Designing a Minibinder Against an NTF2-Family Protein

A tryptophan on an exposed strand gives this target site its character: a broad aromatic surface followed at once by a proline, with a tyrosine, a histidine and a methionine nearby. The target is a nuclear transport factor 2 (NTF2) family protein from Actinomycetes, and the binder is a minibinder of 78 residues. No design described here was made or tested in a laboratory; the structures and the binding effects alike are computed.

Target sequence: MAEVQTAYRELYEAMVAADTTRLDALLDESFTLTHMTGLVQPKRDWLAAIASGQMRYHATQEASVRVKVSGEQAQLVGQNHTDATIYGSHAVWPLQLTIDYAERGRQWIALNAVATTF

Starting binder sequence: GPDEDRRLIAKLKRALIRLYLAMRRAEADGSAAALEEVLAANYAVMAILFSIEDRDERRKYRREILRLIREYRRRRRR

Computed backbone of the complex, before any changes:
């Protein structure tokens, strides 16, 4: 649980830094981000959107994190107030990420994420 | 206050029309660009929603937006 929560914080740190090399290492090769509109955004497209500034995460404040670990798998529900400009719209978003993780070696790797608001 | 919320609601209604039209385009043309347009329009709607101060108004419009999104996802799912 503490290790999965650490992976979540590292993920957000990389998002805020727009560090796509670090994000690439934290995400499974088949990672997808599902948006509330139902758009399933592949890893490549999400990282490109961050690199181009289409999804720019300025700062974040963690409000709640819950983790359920089962063997080498875990699910995390993170709720952050995230100051971001996303496709030209700027807000402090009440952003919930539901993330499935798998443990690989000594690292928790994000397999997919679903973005909603809380 | 109430005057600012009134202006934001008017803005929200215009943004909802743009979202609806983007959804119709994406239903007709499933290209990456059309789907991205829906995503962008949805973020614009939500940003306005979160600026509204009146809790009851925010909750009302949130329900309407979520219903629109659910109907869009249902129609688009194939």

The tryptophan is target Trp93, and the proline is target Pro94. In the starting model, helix 2 of the binder ran past them, placing Tyr43, Ala47 and Phe50 against Trp93, while Leu35, Glu36, Leu39 and Ala40 lay near target Leu39 and Tyr87. Helix 3 covered the edge around target Met36 and Thr37. Each candidate below was judged against the current lead, the best design so far, and replaced it only if it was predicted to bind better.

Candidate 1 combined three mutations: Ala40 to Leu, Asn42 to His and Ile69 to Asn. The old residues touched target Tyr87, Thr37 and Met36, respectively. Predicted affinity decreased sharply, so the starting design remained the current lead. His42 reached both Met36 and Thr37, but Leu40 and Asn69 made only marginal contact, and binder Glu36 lost its hydrogen bond to Tyr87. A polar asparagine beside a methionine may have contributed, though the three mutations cannot be separated.

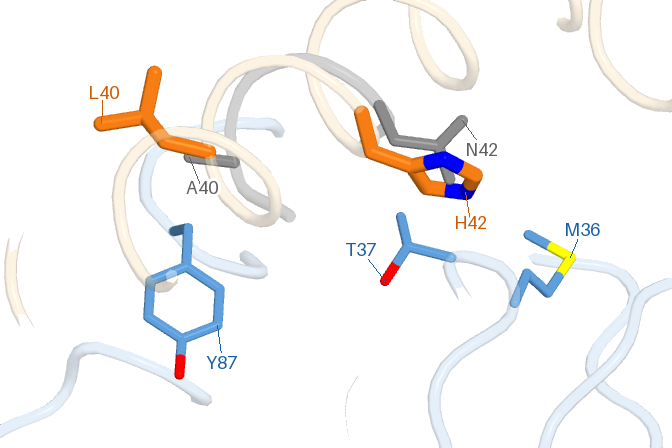
Binder mutations Asn42 to His and Ala40 to Leu near target Met36, Thr37 and Tyr87, with the old side chain in gray, the new one in orange and the target's residues in blue. The close-ups each come from a single predicted structure, whose polar contacts are dashed; a bond that most other predictions lack is treated as absent in the text.

Candidate 2 carried Leu39 to Ala, Ala47 to Asp and Arg62 to Gln. Leu39 had contacted target His35, Leu39 and Tyr87; Ala47 had rested on Trp93; Arg62 had hydrogen-bonded to Thr117. The candidate came out far behind in the prediction, and the lead was unchanged. Ala39 kept only Tyr87, Asp47 turned to a hydrogen bond with Ser89, and Gln62 bonded to the backbone of Met36 as the whole binder shifted. The lost nonpolar surface at position 39 is one likely factor among several.

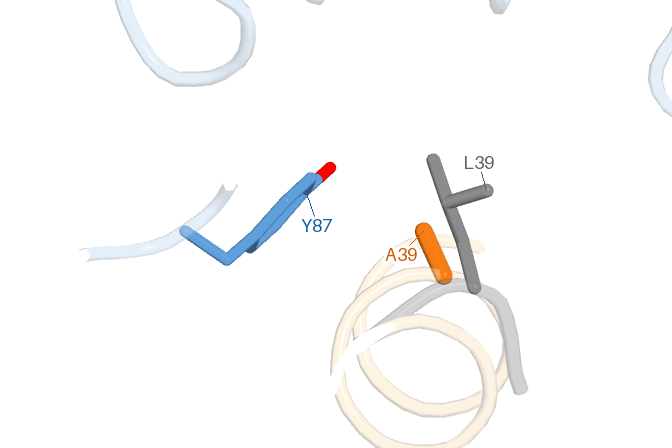
Binder mutation Leu39 to Ala beside target Tyr87.

Candidate 3 changed Leu35 to Ser, Leu39 to His and Arg62 to Leu. Leu35 had covered target Leu39, and the other two residues had the contacts just described. The modelled interface deteriorated badly, leaving the starting design in front. The binder moved again: Ser35 just grazed target Asp45, His39 met Gln41 and Tyr87, and Leu62 gave up the hydrogen bond to Thr117. Two of the changes put polar groups where leucines had met a leucine, which probably weakened nonpolar contact.

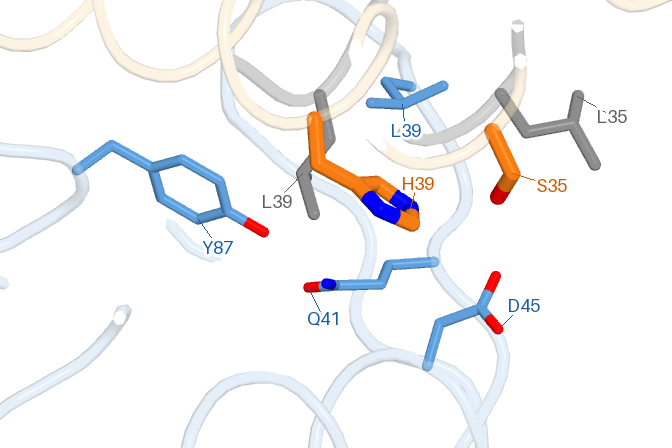
Binder mutations Leu39 to His and Leu35 to Ser, with target Leu39, Gln41, Asp45 and Tyr87.

Candidate 4 joined Leu39 to Gln, Met46 to Gly and Ile69 to Leu. Met46 had made light contact with target Met36, Trp93 and Thr117, and Ile69 had sat against Met36. The modelled interaction became much weaker, and the lead stood. Gln39 retained only target Leu39, Gly46 had almost nothing to offer, and Leu69 moved to Gly38 in a shifted arrangement. Loss of nonpolar side chain at positions 39 and 46 is a reasonable suspect, but their shares are unknown.

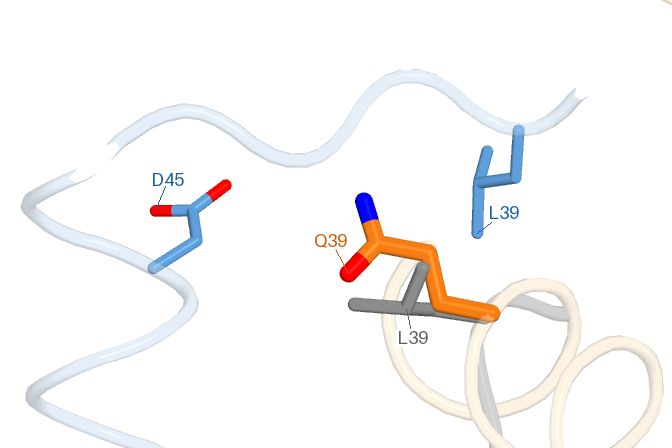
Binder mutation Leu39 to Gln, with target Leu39 and Asp45.

Candidate 5 made a single mutation, Tyr43 to Phe. The tyrosine had hydrogen-bonded to target His35 and lain against Ile86 and Trp93. The candidate came out ahead in the prediction, and Phe43 was carried forward in the new current lead. The hydrogen bond was gone, but the ring still contacted Ile86 and Trp93 and now Tyr87 as well. The likely reason is that a purely nonpolar ring suits these largely nonpolar and aromatic neighbors better than one bearing a polar hydroxyl.

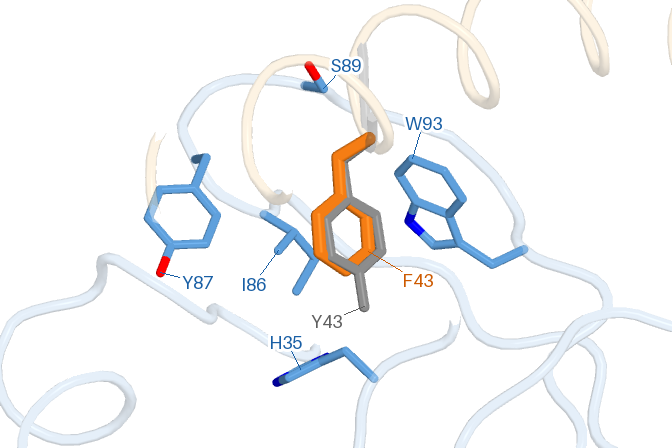
Binder mutation Tyr43 to Phe among target His35, Ile86, Tyr87, Ser89 and Trp93.

Candidate 6 added Glu36 to Asp, Asn42 to Arg and Leu66 to Tyr. Glu36 had hydrogen-bonded to target Tyr87, Asn42 had touched Thr37, and Leu66 had lightly met Met36. A large predicted loss followed, and the Phe43 design kept its place. Arg42 gained a hydrogen bond to the backbone of Thr37, yet Asp36 reached nothing steadily, and binder Leu35 and Val38 lost their contacts. Aspartate's shorter side chain may explain the missing bond to Tyr87, but not necessarily the whole loss.

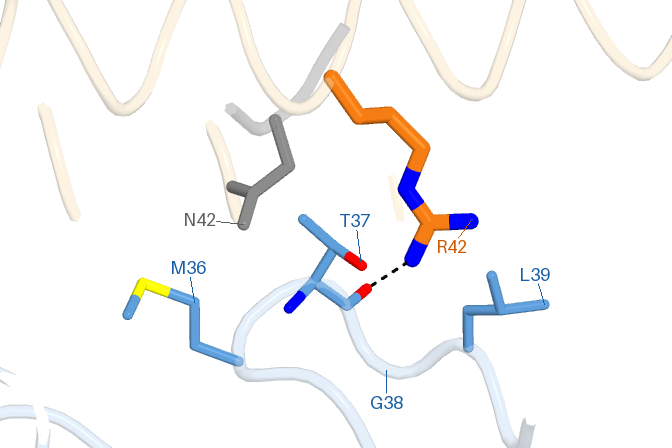
Binder mutation Asn42 to Arg near target Met36, Thr37, Gly38 and Leu39.

Candidate 7 brought together Leu39 to Phe, Phe43 to Ile and Arg73 to Ser. Arg73 had hydrogen-bonded to the backbone of target Met36 and covered Thr37 and Gly38, while Phe43 had met Ile86, Tyr87 and Trp93. Predicted affinity decreased, and the lead did not change. Phe39 kept its earlier contacts and added Met55, but Ile43 lost Tyr87 and Ser73 scarcely reached the target. Serine has neither arginine's charge nor its length, a probable but unisolated cause.

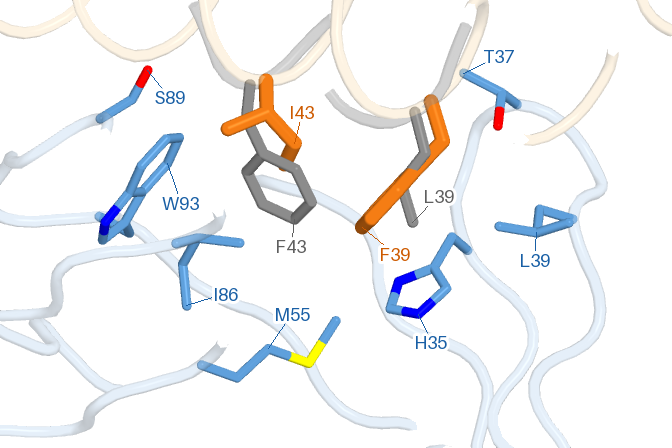
Binder mutations Leu39 to Phe and Phe43 to Ile, with target His35, Thr37, Leu39, Met55, Ile86, Ser89 and Trp93.

Candidate 8 tried Leu35 to Val, Ala47 to Asn and Arg62 to Gln. These residues had contacted target Leu39, Trp93 and Thr117, the arginine through hydrogen bonds. The modelled interface was much worse, and the same lead went forward. Val35 found no steady partner, Asn47 met Ser89 instead of Trp93, and Gln62 settled near Thr116 without a hydrogen bond as the binder shifted. Replacing nonpolar alanine with a larger, polar residue beside Trp93 may have hurt, but the other changes are equally open to blame.

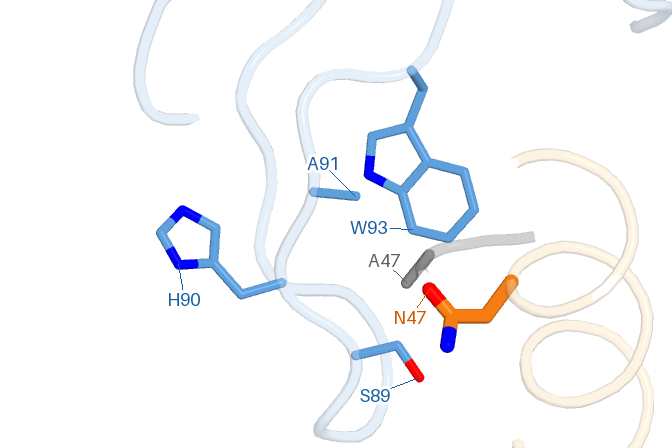
Binder mutation Ala47 to Asn near target Ser89, His90, Ala91 and Trp93.

Candidate 9 isolated Leu66 to Tyr, at a position where leucine made only slight contact with target Met36. The prediction showed essentially no change, so the lead kept Leu66. Tyr66 met Met36 more fully and hydrogen-bonded to Thr117. The contacts do not explain why these additions brought no predicted gain.

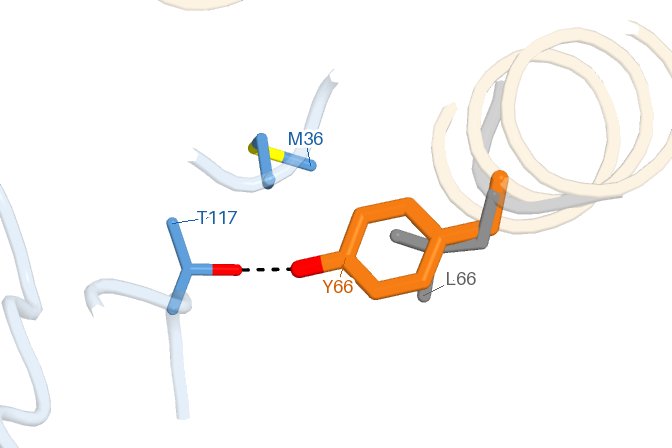
Binder mutation Leu66 to Tyr beside target Met36 and Thr117.

Candidate 10 tested Ala47 to Val alone, where alanine sat against target Trp93. It came out far behind in the prediction, and Ala47 was retained. Val47 actually touched more of the target: Ser89, Ala91 and Trp93. Because only one residue changed, the loss belongs to it; crowding by the larger side chain is the likely reason.

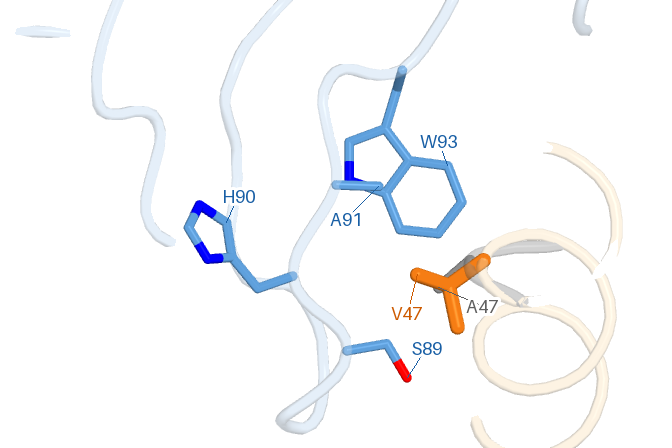
Binder mutation Ala47 to Val near target Ser89, His90, Ala91 and Trp93.

Candidate 11 paired Phe50 to Thr with Ile69 to Trp and Arg73 to Thr. Phe50 had spanned target Trp93, Pro94 and Thr117, Ile69 had covered Met36, and Arg73 had held the Met36 backbone. The modelled interaction weakened greatly, and the lead remained in place. Thr50 kept only Pro94, Trp69 moved to Thr37 and Leu39, and Thr73 had no steady contact in the shifted complex. Losing an aromatic ring at position 50 and a charge at position 73 are both plausible contributors.

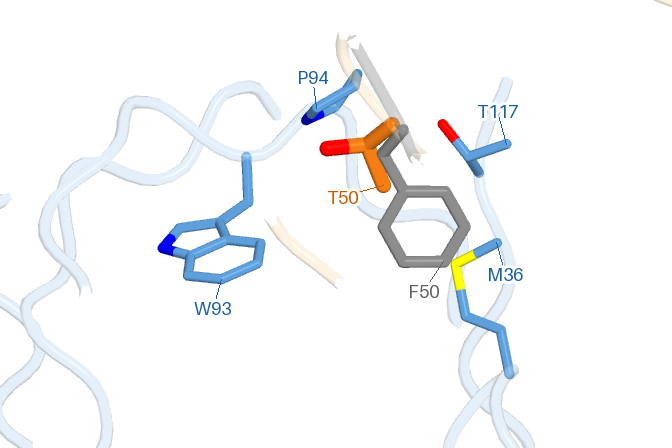
Binder mutation Phe50 to Thr, with target Met36, Trp93, Pro94 and Thr117.

Candidate 12 placed Phe at position 47, again as a lone mutation from the alanine that touched target Trp93. A large drop in predicted affinity resulted, and alanine stayed in the lead. Phe47 met both Ser89 and Trp93, but the binder shifted and its Leu35 and Val38 lost their contacts. As with valine, the side chain was probably too large for the space.

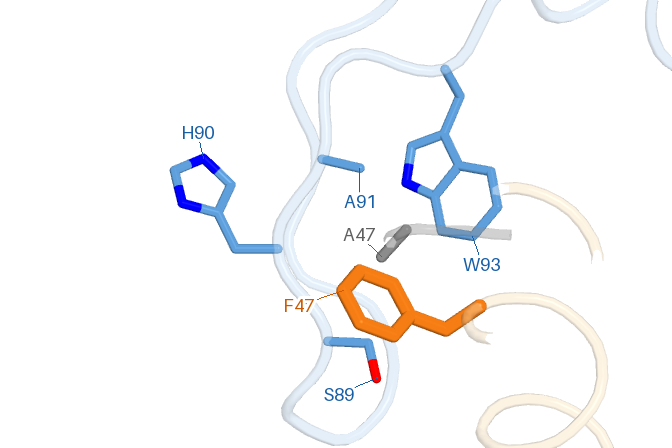
Binder mutation Ala47 to Phe near target Ser89, His90, Ala91 and Trp93.

Candidate 13 united Ala40 to Lys, Phe50 to Tyr and Leu66 to Phe. The old residues had touched target Tyr87; Trp93, Pro94 and Thr117; and, lightly, Met36. The modelled interface improved, and all three mutations joined Phe43 in the new current lead. Lys40 kept Tyr87, Phe66 met Met36 more fully, and Tyr50 hydrogen-bonded to Thr117 while giving up Trp93. Binder Glu36 lost its contacts with Tyr87. Tyrosine's added polar group offers one likely benefit, but the gain belongs to the trio.

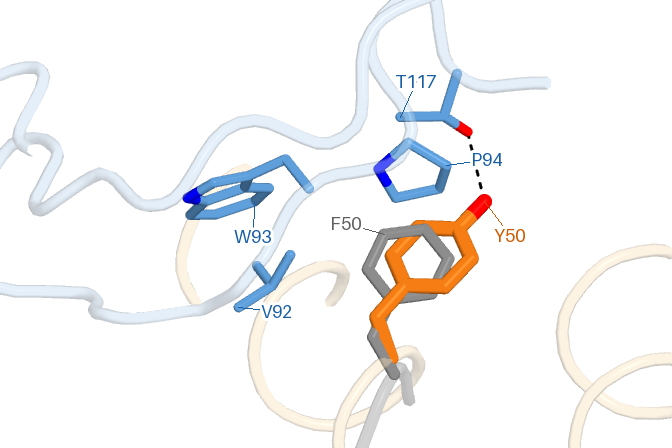
Binder mutation Phe50 to Tyr near target Val92, Trp93, Pro94 and Thr117.

Candidate 14 introduced Phe43 to Leu, Met46 to Ala and Arg62 to Gln. Phe43 now spanned target His35, Ile86, Tyr87 and Trp93; Met46 touched Met36 and Trp93; Arg62 hydrogen-bonded to the backbone of Thr117. The candidate fell far behind in the prediction, and the lead held. Leu43 and Ala46 both lost Trp93, and Gln62 bonded to the Met36 backbone instead as the binder shifted. Reduced nonpolar contact with the tryptophan is a sensible inference for the combination.

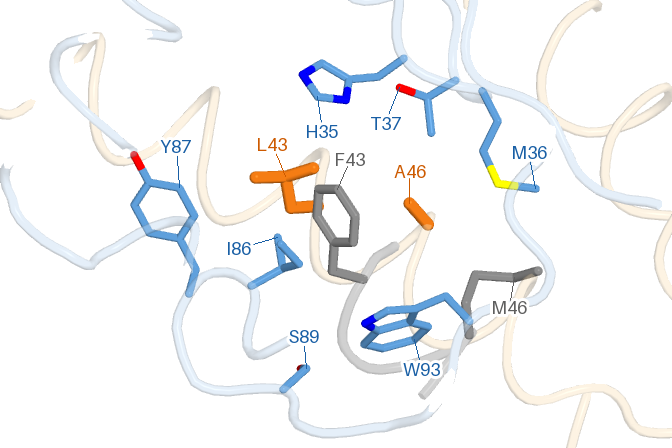
Binder mutations Phe43 to Leu and Met46 to Ala, with target His35, Met36, Thr37, Ile86, Tyr87, Ser89 and Trp93.

Candidate 15 carried Asn42 to Lys, Arg62 to His and Phe66 to Met. The old residues had met target Thr37, the Thr117 backbone and Met36, in that order. The prediction was again a large loss, with no change of lead. Lys42 kept Thr37, but His62 had no steady contact, Met66 only skimmed Met36 and Thr37, and the binder moved. The missing hydrogen bond from position 62 may matter, though it cannot be singled out.

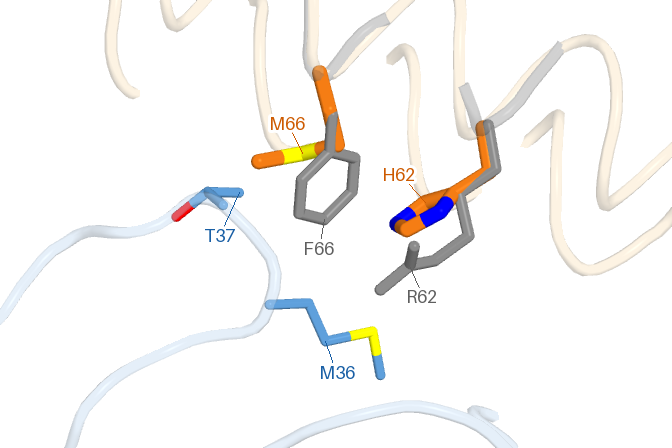
Binder mutations Phe66 to Met and Arg62 to His near target Met36 and Thr37.

Candidate 16 combined Met46 to Val, Tyr72 to Gln and Arg73 to Asn. Met46 had touched target Met36 and Trp93, Tyr72 had covered Thr37, and Arg73 had hydrogen-bonded to the Met36 backbone. The modelled interaction grew much weaker, and the lead was kept. Val46 preserved its contacts, whereas Gln72 had none that were steady and Asn73 only grazed Thr37. The loss of arginine's charge and reach is a likely contributor.

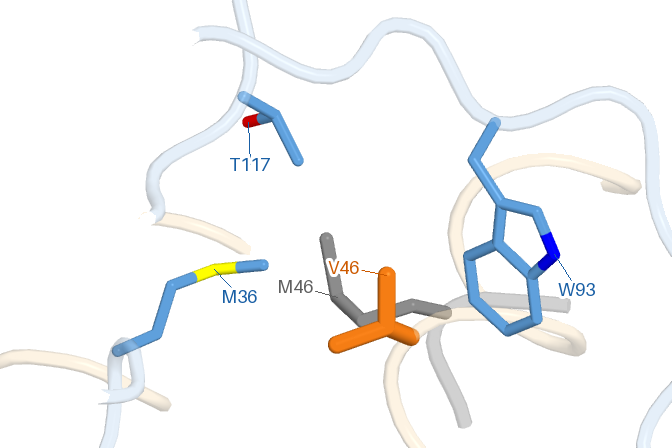
Binder mutation Met46 to Val, with target Met36, Trp93 and Thr117.

With every candidate judged, the best design overall was Candidate 13, which differs from the start by Tyr43 to Phe, Ala40 to Lys, Phe50 to Tyr and Leu66 to Phe. Its predicted gain over the starting design was large.

Best binder sequence: GPDEDRRLIAKLKRALIRLYLAMRRAEADGSAAALEEVLKANFAVMAILYSIEDRDERRKYRREIFRLIREYRRRRRR

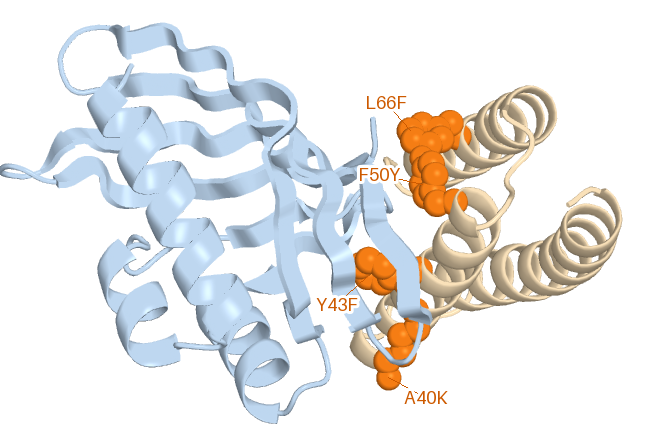
The whole complex, with the target in pale blue, the binder in pale orange and the side chains that differ from the start as orange spheres.

What the predictions favor is a nonpolar helix 2 fitted closely to the target's aromatic patch. Position 43 wants a phenylalanine against Ile86, Tyr87 and Trp93: removing the tyrosine hydroxyl helped on its own, while isoleucine and leucine appeared only in losing combinations. Position 47 wants to stay small. Valine and phenylalanine each failed alone, despite touching the target, and aspartate and asparagine fared no better in combinations. Contact alone, then, is a poor guide to predicted affinity.

Other preferences are less certain because mutations came together. Leucine at positions 35 and 39 was never replaced successfully, nor was methionine at 46. An aromatic residue seems to suit position 50, where tyrosine belonged to the winning trio and threonine to a losing one. Lysine at 40 and phenylalanine at 66 share that trio's credit; tyrosine at 66, tested alone, was neutral.

Along helix 3, the predictions favor keeping Arg62 and Arg73, which hydrogen-bond to the backbones of target Thr117 and Met36, and Ile69 beside Met36. Every replacement tried at these positions sat in a losing combination, so the advice is cautious: avoid trading these arginines for shorter or uncharged residues, avoid bulk at position 47, and avoid polar substitutions where leucines cover the target's nonpolar surface.